The starting design is a 67-residue, three-helix minibinder against subunit IIA of a fructose PTS transporter from Bacillota.

Target: MELKDLIKESTIKLQLDAKDKNSVLDEMIKLLVDDNVVTDKNKFKKDILAREELSNTGIGFEIAIPHAKSKAVKEARIAIGITNNGIDYGSIDGQDIKMIFMIAVSEDQSDLHLKALANLSRKLMHDEFRESILNAKTEKEIIDML

Starting design: QVNKKFQKMLNKVLKKMKKLFVTESYYEEEIEEIEKLFKELFKVAKSEEEKKYAENLEFLFRVAVKF

Predicted starting complex, target first:
């Protein structure tokens, strides 16, 4: 499974409008709703928040990776959002986030979200990769980096 | 008030994780070293937020190593 198979230009937003954690999650979910992979916005948000409540998905390096396995998801998709101004996500390392990778998978996929998390986490440890994402000028550039 | 011991240990864990994944060399001794650092991180965690963060980070580490 390659990450680029889970991402579309339509699920990438190079400049998020949201300025706080709750609104950025709404904005990211909207990308997935508009892509027609999330069929019940409220159900999916509930599942995202339930996962977030177990542990904050702000993983450091100015990155958050909200994720959920949900009955409201028809097929696996990743939404990517960028905000160079930063958002207070409540990350314990004290840094704002500038990149959000929202991972949605259906409940039928036993470990697909774990495989996506693993692949994404490994890539995000590279400084050059993070810099390239932050400086991308088009959605296609981001897809090509994956 | 910032838990300076937790932050210092967290930075050490993140640095070792970054090095492991950048070199793509997943020797068992290096993985075990990072697991030991997580144990030290849990020892210095005071708040529920710090404990939850450490648990999440360790989970992400284990998943990234496994898959």
């Amino acid at each position: 499974m390659e990450l680029k198979d889970l991402i579309k230009e339509s699920t990438i937003k190079l400049q998020l409008d949201a300025k706080d954690k709750n609104s950025v999650l709404d904005e990211m979910i909207k990308l997935l709703v508009d892509d027609n992979v999330v069929t019940d916005k409220n159900k999916f948000k509930k599942d995202i928040l339930a996962r977030e409540e177990l542990s904050n998905t702000g993983i450091g390096f100015e990155i958050a990776i909200p994720h959920a396995k949900s009955k409201a998801v028809k097929e696996a998709r990743i939404a990517i959002g960028i905000t160079n101004n930063g958002i207070d996500y409540g990350s314990i390392d004290g840094q704002d986030i500038k990149m959000i990778f929202m991972i949605a998978v259906s409940e039928d996929q036993s470990d697909l979200h774990l495989k996506a998390l693993a692949n994404l986490s490994r890539k995000l440890m590279h400084d050059e990769f993070r810099e390239s994402i932050l400086n991308a000028k088009t959605e296609k550039e981001i897809i090509d980096m994956l | 008030q910032v838990n300076k011991k937790f932050q210092k240990m967290l930075n050490k864990v993140l640095k070792k994780m970054k090095k492991l994944f950048v070199t793509e060399s997943y020797y068992e001794e290096e993985i075990e070293e990072i697991e030991k650092l997580f144990k030290e991180l849990f020892k210095v965690a005071k708040s529920e937020e710090e404990k939850k963060y450490a648990e999440n980070l360790e989970f992400l580490f284990r998943v990234a190593v496994k898959f």

Helices 1 and 3 face the target. At one end of the interface, several binder residues surround target Ile92 and Asp93. Further along, helix 1 meets target Phe61, Arg122, Met125 and Asp127, while helix 3 lies against target Ile59, Leu114 and Ala118. All structures and outcomes here are unverified predictions, computed rather than measured.

## Trial 1: N56G + F67H

Binder Asn56 hydrogen-bonds to target Arg51 and Ser55, and the terminal Phe67 rests on target Leu114 and Lys115. With both replaced, the design ranks far better and becomes the best so far. Gly56 only grazes the target, His67 keeps the Leu114 contact, and binder Lys52 gains a salt bridge to target Glu53 and backbone hydrogen bonds. Removing the side chain at 56 may let helix 3 settle differently, though neither change is tested alone.

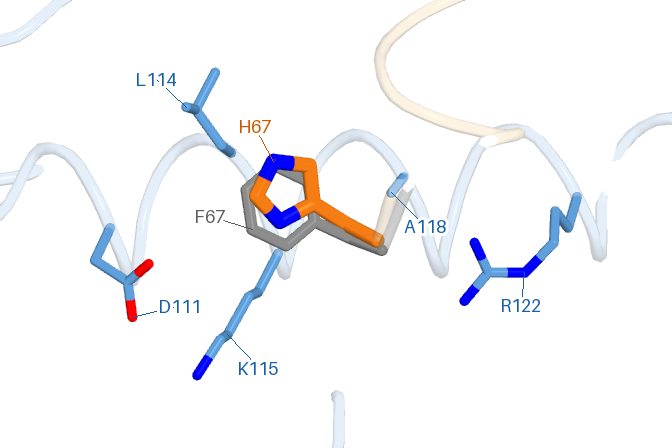
F67H near target Leu114 and Lys115, with the old side chain gray, the new one orange and target residues blue. Each close-up shows one of several predicted models, with close polar atoms joined by dashes; the text goes by what most predictions agree on, which may be fewer bonds.

## Trial 2: F21Y

Binder Phe21, in helix 1, packs against target Arg122 and Met125. Computed binding goes down with tyrosine, so phenylalanine stays. Tyr21 keeps both contacts and also reaches target Ser121, but its hydroxyl may be costly to bury.

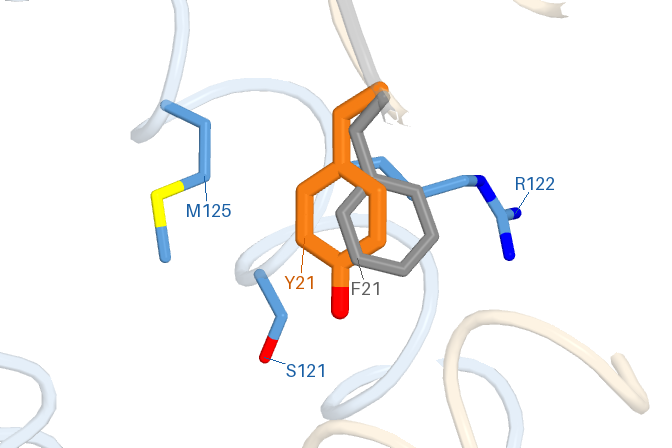
F21Y with target Ser121, Arg122 and Met125.

## Trial 3: K52V + Y53M

In helix 3, Lys52 pairs with target Glu53, while Tyr53 touches target Asn56 and Ile92 and hydrogen-bonds to the Gly60 backbone. The variant is far less likely to bind, by the model, and is dropped. It has no reliable placement on the target. Lost polar contacts could be responsible, as could valine's weak preference for helices.

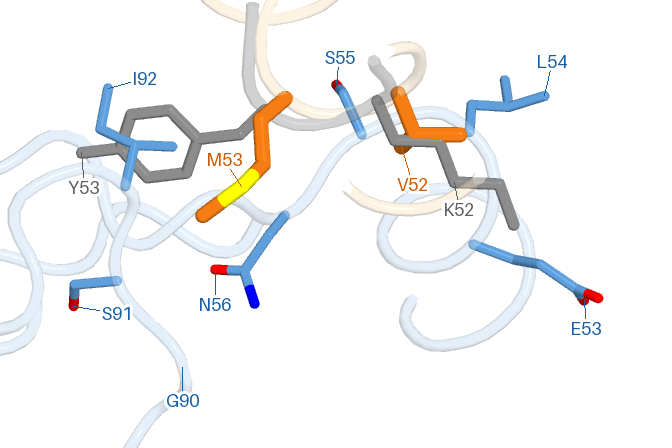
K52V + Y53M near target Glu53, Asn56 and Ile92.

## Trial 4: F21N + G56N

Binder Phe21 covers target Arg122 and Met125, and Gly56 just brushes target Ser55 and Asn56. The pair ranks far worse and is discarded. The model cannot dock it with confidence. Removing the ring probably costs nonpolar packing, and the restored asparagine may crowd helix 3, but these effects cannot be separated.

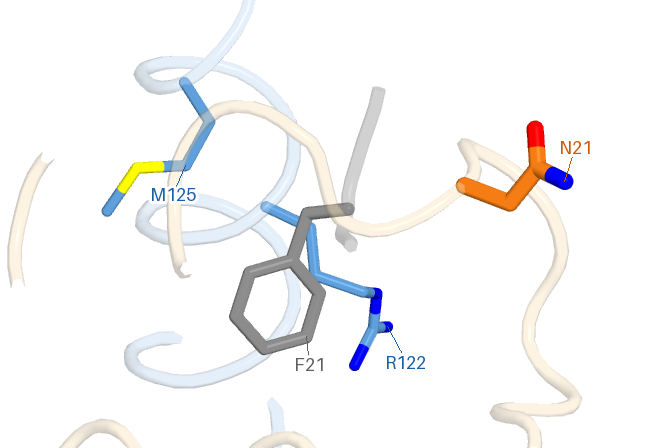
F21N, overlaid on the earlier pose, with target Arg122 and Met125.

## Trial 5: V44A

Val44, in helix 2, has no lasting contact with the target. Computed binding is about the same with alanine, and valine is retained. Ala44 is likewise off the interface.

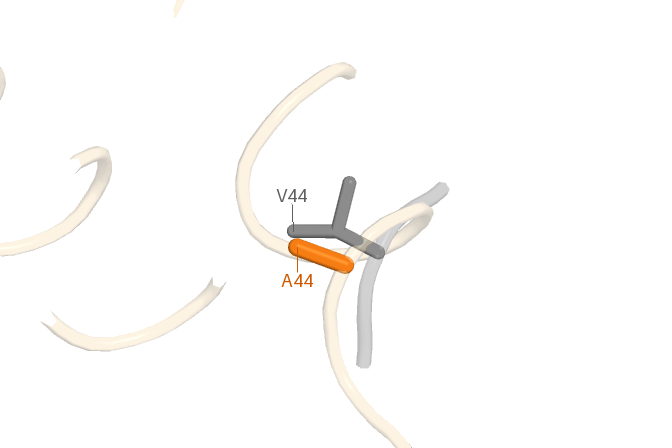
V44A, with no target residue close enough to show.

## Trial 6: K18I + E24L

Binder Lys18 lies against target Phe61 and Met125 and forms a salt bridge with Asp127, close to the like-charged Arg130. Binder Glu24, in a loop, skims target His126. These changes are computed to be strongly unfavorable and are not kept. No dependable pose emerges. Losing the salt bridge is a plausible cause, although E24L may contribute.

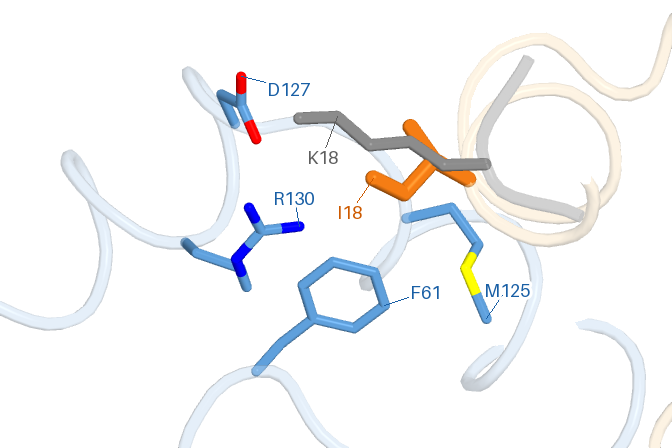
K18I, overlaid on the earlier pose, with target Phe61, Met125, Asp127 and Arg130.

## Trial 7: Q7N

Gln7, in helix 1, hydrogen-bonds to the backbone of target Ile92. With asparagine the design ranks far worse, so Gln7 remains. The binder's position becomes uncertain. The shorter amide may be left unpaired, and asparagine also suits helices less well.

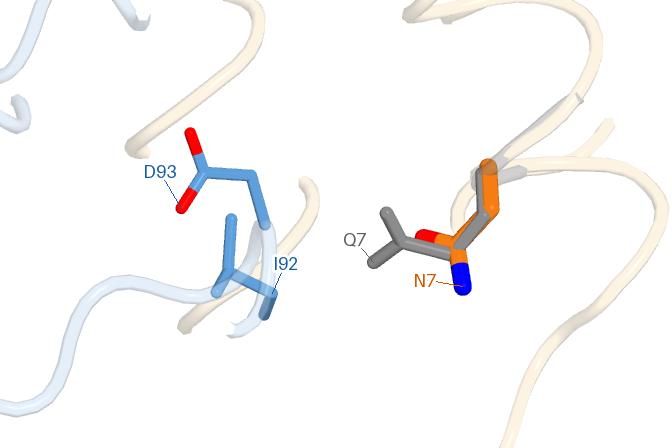
Q7N, overlaid on the earlier pose, with target Ile92 and Asp93.

## Trial 8: E50L

Glu50, in helix 3, leans on target Ile92. Computed binding falls sharply with leucine, and the change is dropped. The model finds no convincing arrangement of the complex. The contacts do not explain this, since leucine would ordinarily suit an isoleucine neighbor.

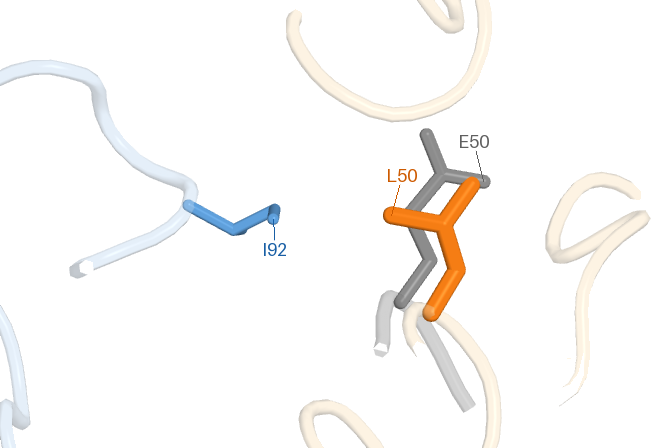
E50L beside target Ile92.

## Trial 9: Q7L + L14K

Binder Gln7 bonds to the target Ile92 backbone, and Leu14 sits against target Phe61. Together the changes make binding more likely, by the model, and both are carried forward. Leu7 only lightly touches target Ile92 and Asp93, while Lys14 forms a salt bridge with Asp93. That charge pair may account for the gain. The Gln7 hydrogen bond appears dispensable here, perhaps helped by leucine favoring a helix where asparagine does not.

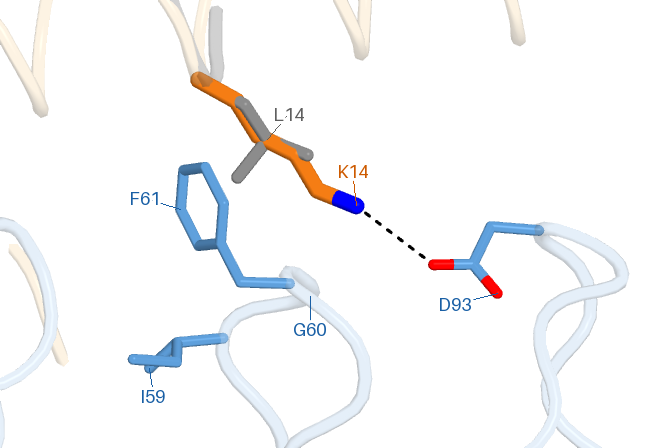
L14K with target Ile59, Phe61 and Asp93.

## Trial 10: Y53S

Binder Tyr53 now packs against target Asn56 and Ile92 and hydrogen-bonds to Asp93. Serine ranks better and joins the best design so far. Ser53 still touches Ile92, binder Leu7 settles onto Asp93, and Leu10 meets both. Binder Glu50 leaves Ile92, and Lys52 loses its backbone hydrogen bonds. A small side chain seems to make room for helix 1, which the bulkier methionine of trial 3 may not have done.

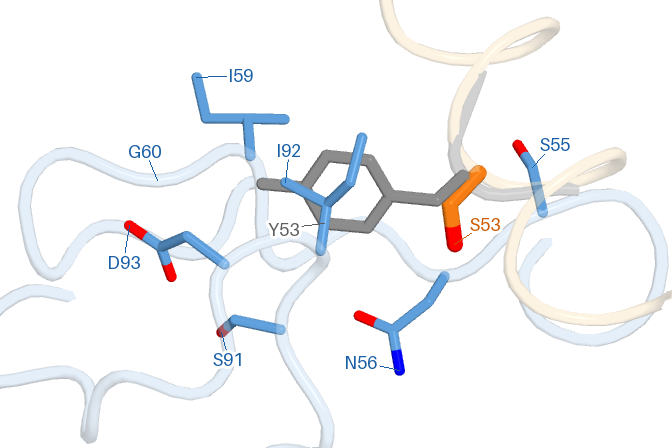
Y53S with target Asn56, Ile92 and Asp93.

## Trial 11: L60I + H67M

Binder Leu60 fits against target Ile59, Leu117 and Ser121, and His67 against target Leu114. Computed binding goes down steeply, and neither change is kept. Ile60 loses Ser121, although Met67 adds target Lys115 and binder Phe59 regains Leu114. Isoleucine's branch near the backbone may fit poorly, but the methionine could also be responsible.

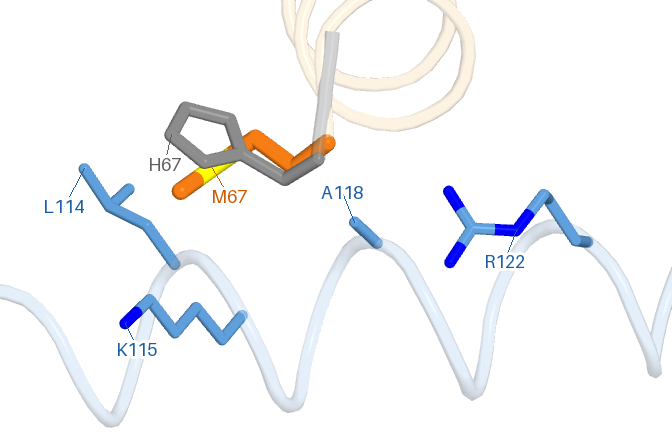
H67M with target Leu114, Lys115, Ala118 and Arg122.

## Trial 12: F42K

Phe42, in helix 2, makes no consistent target contact. Lysine is computed to be favorable and is adopted. It too stays off the target, while binder Lys52 recovers a hydrogen bond to the target Glu53 backbone. The effect is presumably indirect, and the contacts leave it largely unexplained.

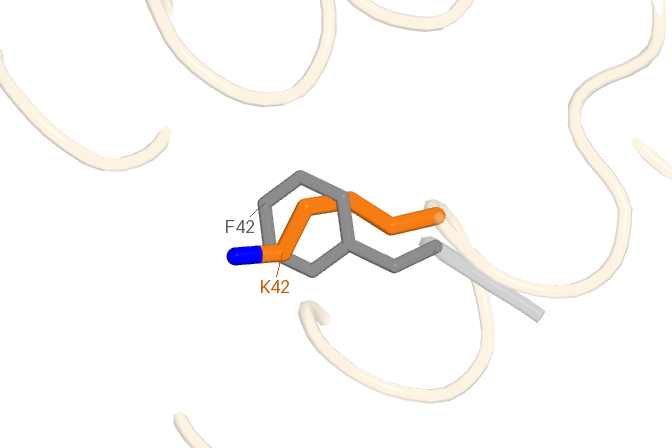
F42K, with no target residue near enough to draw.

## Trial 13: Q1S + Y27P + E49K

Binder Gln1 and Tyr27, in loops, and Glu49, in helix 3, all lack steady target contacts. The combination ranks better and becomes the best design so far. Lys49 touches target Gly90 and hydrogen-bonds to its backbone, binder Tyr26 meets target Arg122, and Lys52 lets go of target Glu53. Ser1 and Pro27 remain off the interface. Lysine's reach or a proline-stiffened loop may help, but no single change can be credited.

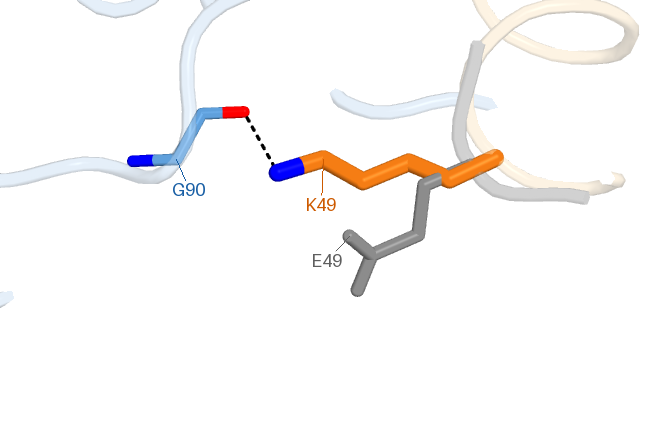
E49K beside target Gly90.

## Trial 14: N3S + K19D + E58Q

None of binder Asn3, Lys19 and Glu58 holds a contact with the target. The variant is less likely to bind, by the model, and is set aside. The new residues also stay clear, yet binder Phe6, Met17 and Lys49 lose contacts with target Ile92, Met125 and Gly90, respectively. Aspartate may weaken helix 1, though the cause is unclear.

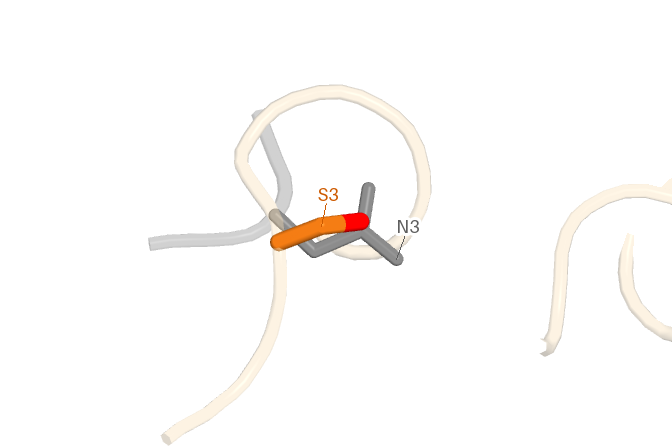
N3S, with no target residue within drawing range.

## Trial 15: E30K

Glu30, in helix 2, lies outside the interface. Reversing its charge leaves the ranking essentially unchanged, so glutamate stays. Lys30 finds no target partner either.

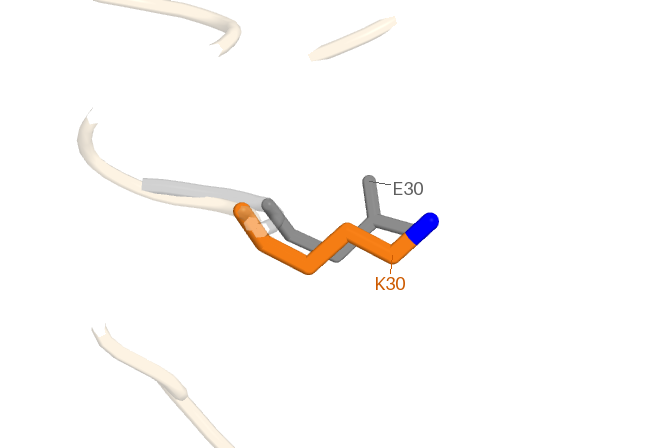
E30K, with no target residue close enough to appear.

## Trial 16: K18Y + K49Y

Binder Lys18 touches target Phe61 and pairs with Asp127, while Lys49 bonds to the target Gly90 backbone. The tyrosines are computed to be very unfavorable, and both lysines remain. Tyr18 hydrogen-bonds to Asp127, and Tyr49 to the Gly90 and Ser91 backbone. Binder Lys52 re-engages target Glu53, but Leu7, Met17 and Val22 lose target contacts. The missing salt bridge at 18 would fit trial 6, though the bulky rings may also displace helix 1.

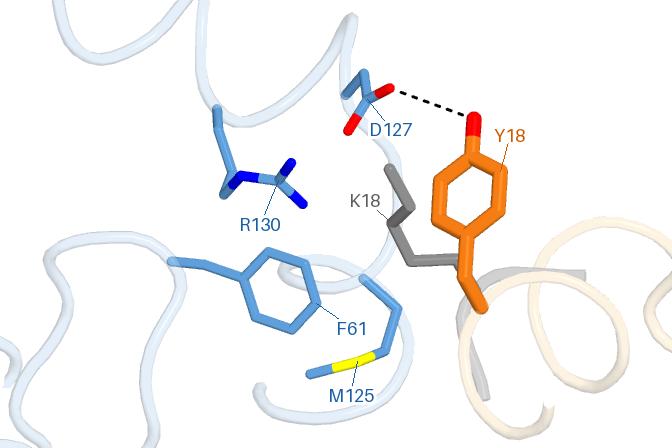
K18Y with target Phe61, Met125, Asp127 and Arg130.

## Trial 17: K52H

Binder Lys52 now only skirts target Glu53, Leu54 and Ser55. Histidine ranks about level and is not adopted. His52 just brushes Leu54 and Ser55, suggesting that this side chain contributes little in this design.

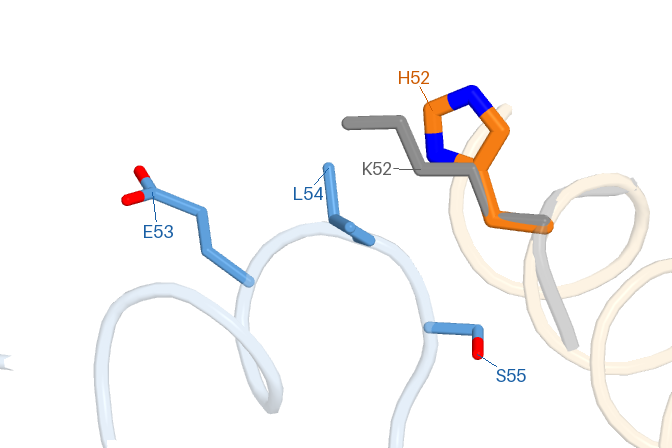
K52H near target Glu53, Leu54 and Ser55.

## Trial 18: E32Q

Glu32, in helix 2, has no stable target contact. Computed binding holds roughly steady with glutamine, and Glu32 is kept. Gln32 also stays off the target, so this charge probably matters little.

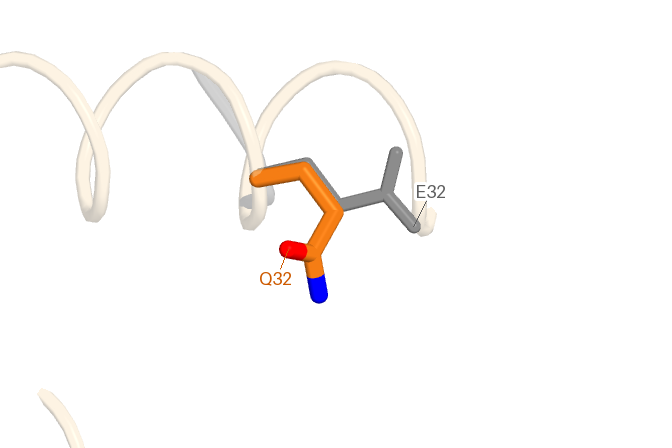
E32Q, with no nearby target residue to show.

## What the predictions favor

The best design overall comes from trial 13 and carries Q1S + Q7L + L14K + Y27P + F42K + E49K + Y53S + N56G + F67H. It ranks far better than the start, and the model is confident in its interface.

Final design: SVNKKFLKMLNKVKKKMKKLFVTESYPEEEIEEIEKLFKELKKVAKSEKEKKSAEGLEFLFRVAVKH

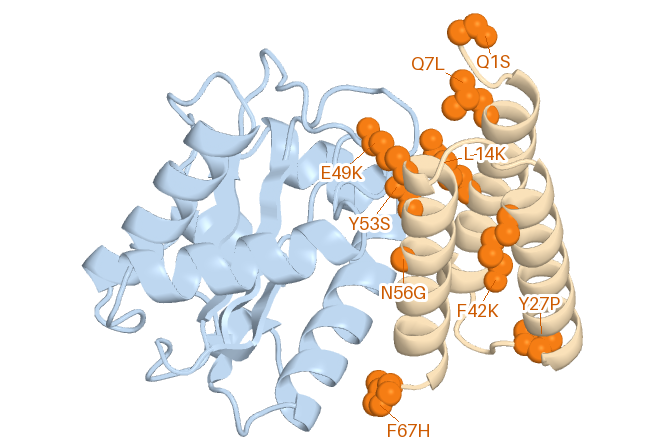
The final complex, with the target pale blue, the binder pale orange and side chains changed from the start as orange spheres.

The predictions favor nonpolar packing flanked by lysines. Binder Phe6, Leu10 and Leu57 gather around target Ile92, Met17 and Phe21 cover target Met125, and Leu60 and Val63 meet the surface formed by target Ile59, Leu114, Leu117 and Ala118. Binder Lys14 and Lys18 pair with target Asp93 and Asp127, and Lys49 reaches the target Gly90 backbone. Small residues are favored on helix 3, with serine at 53 and glycine at 56, although glycine's benefit is not separated from that of His67.

As single changes, the model disfavors tyrosine at binder position 21, asparagine at 7 and leucine at 50. Replacing Lys18 or Leu60 also looks risky, on evidence from combined changes only. Helix 2 is mostly tolerant at the positions tried, and lysine is preferred to phenylalanine at 42.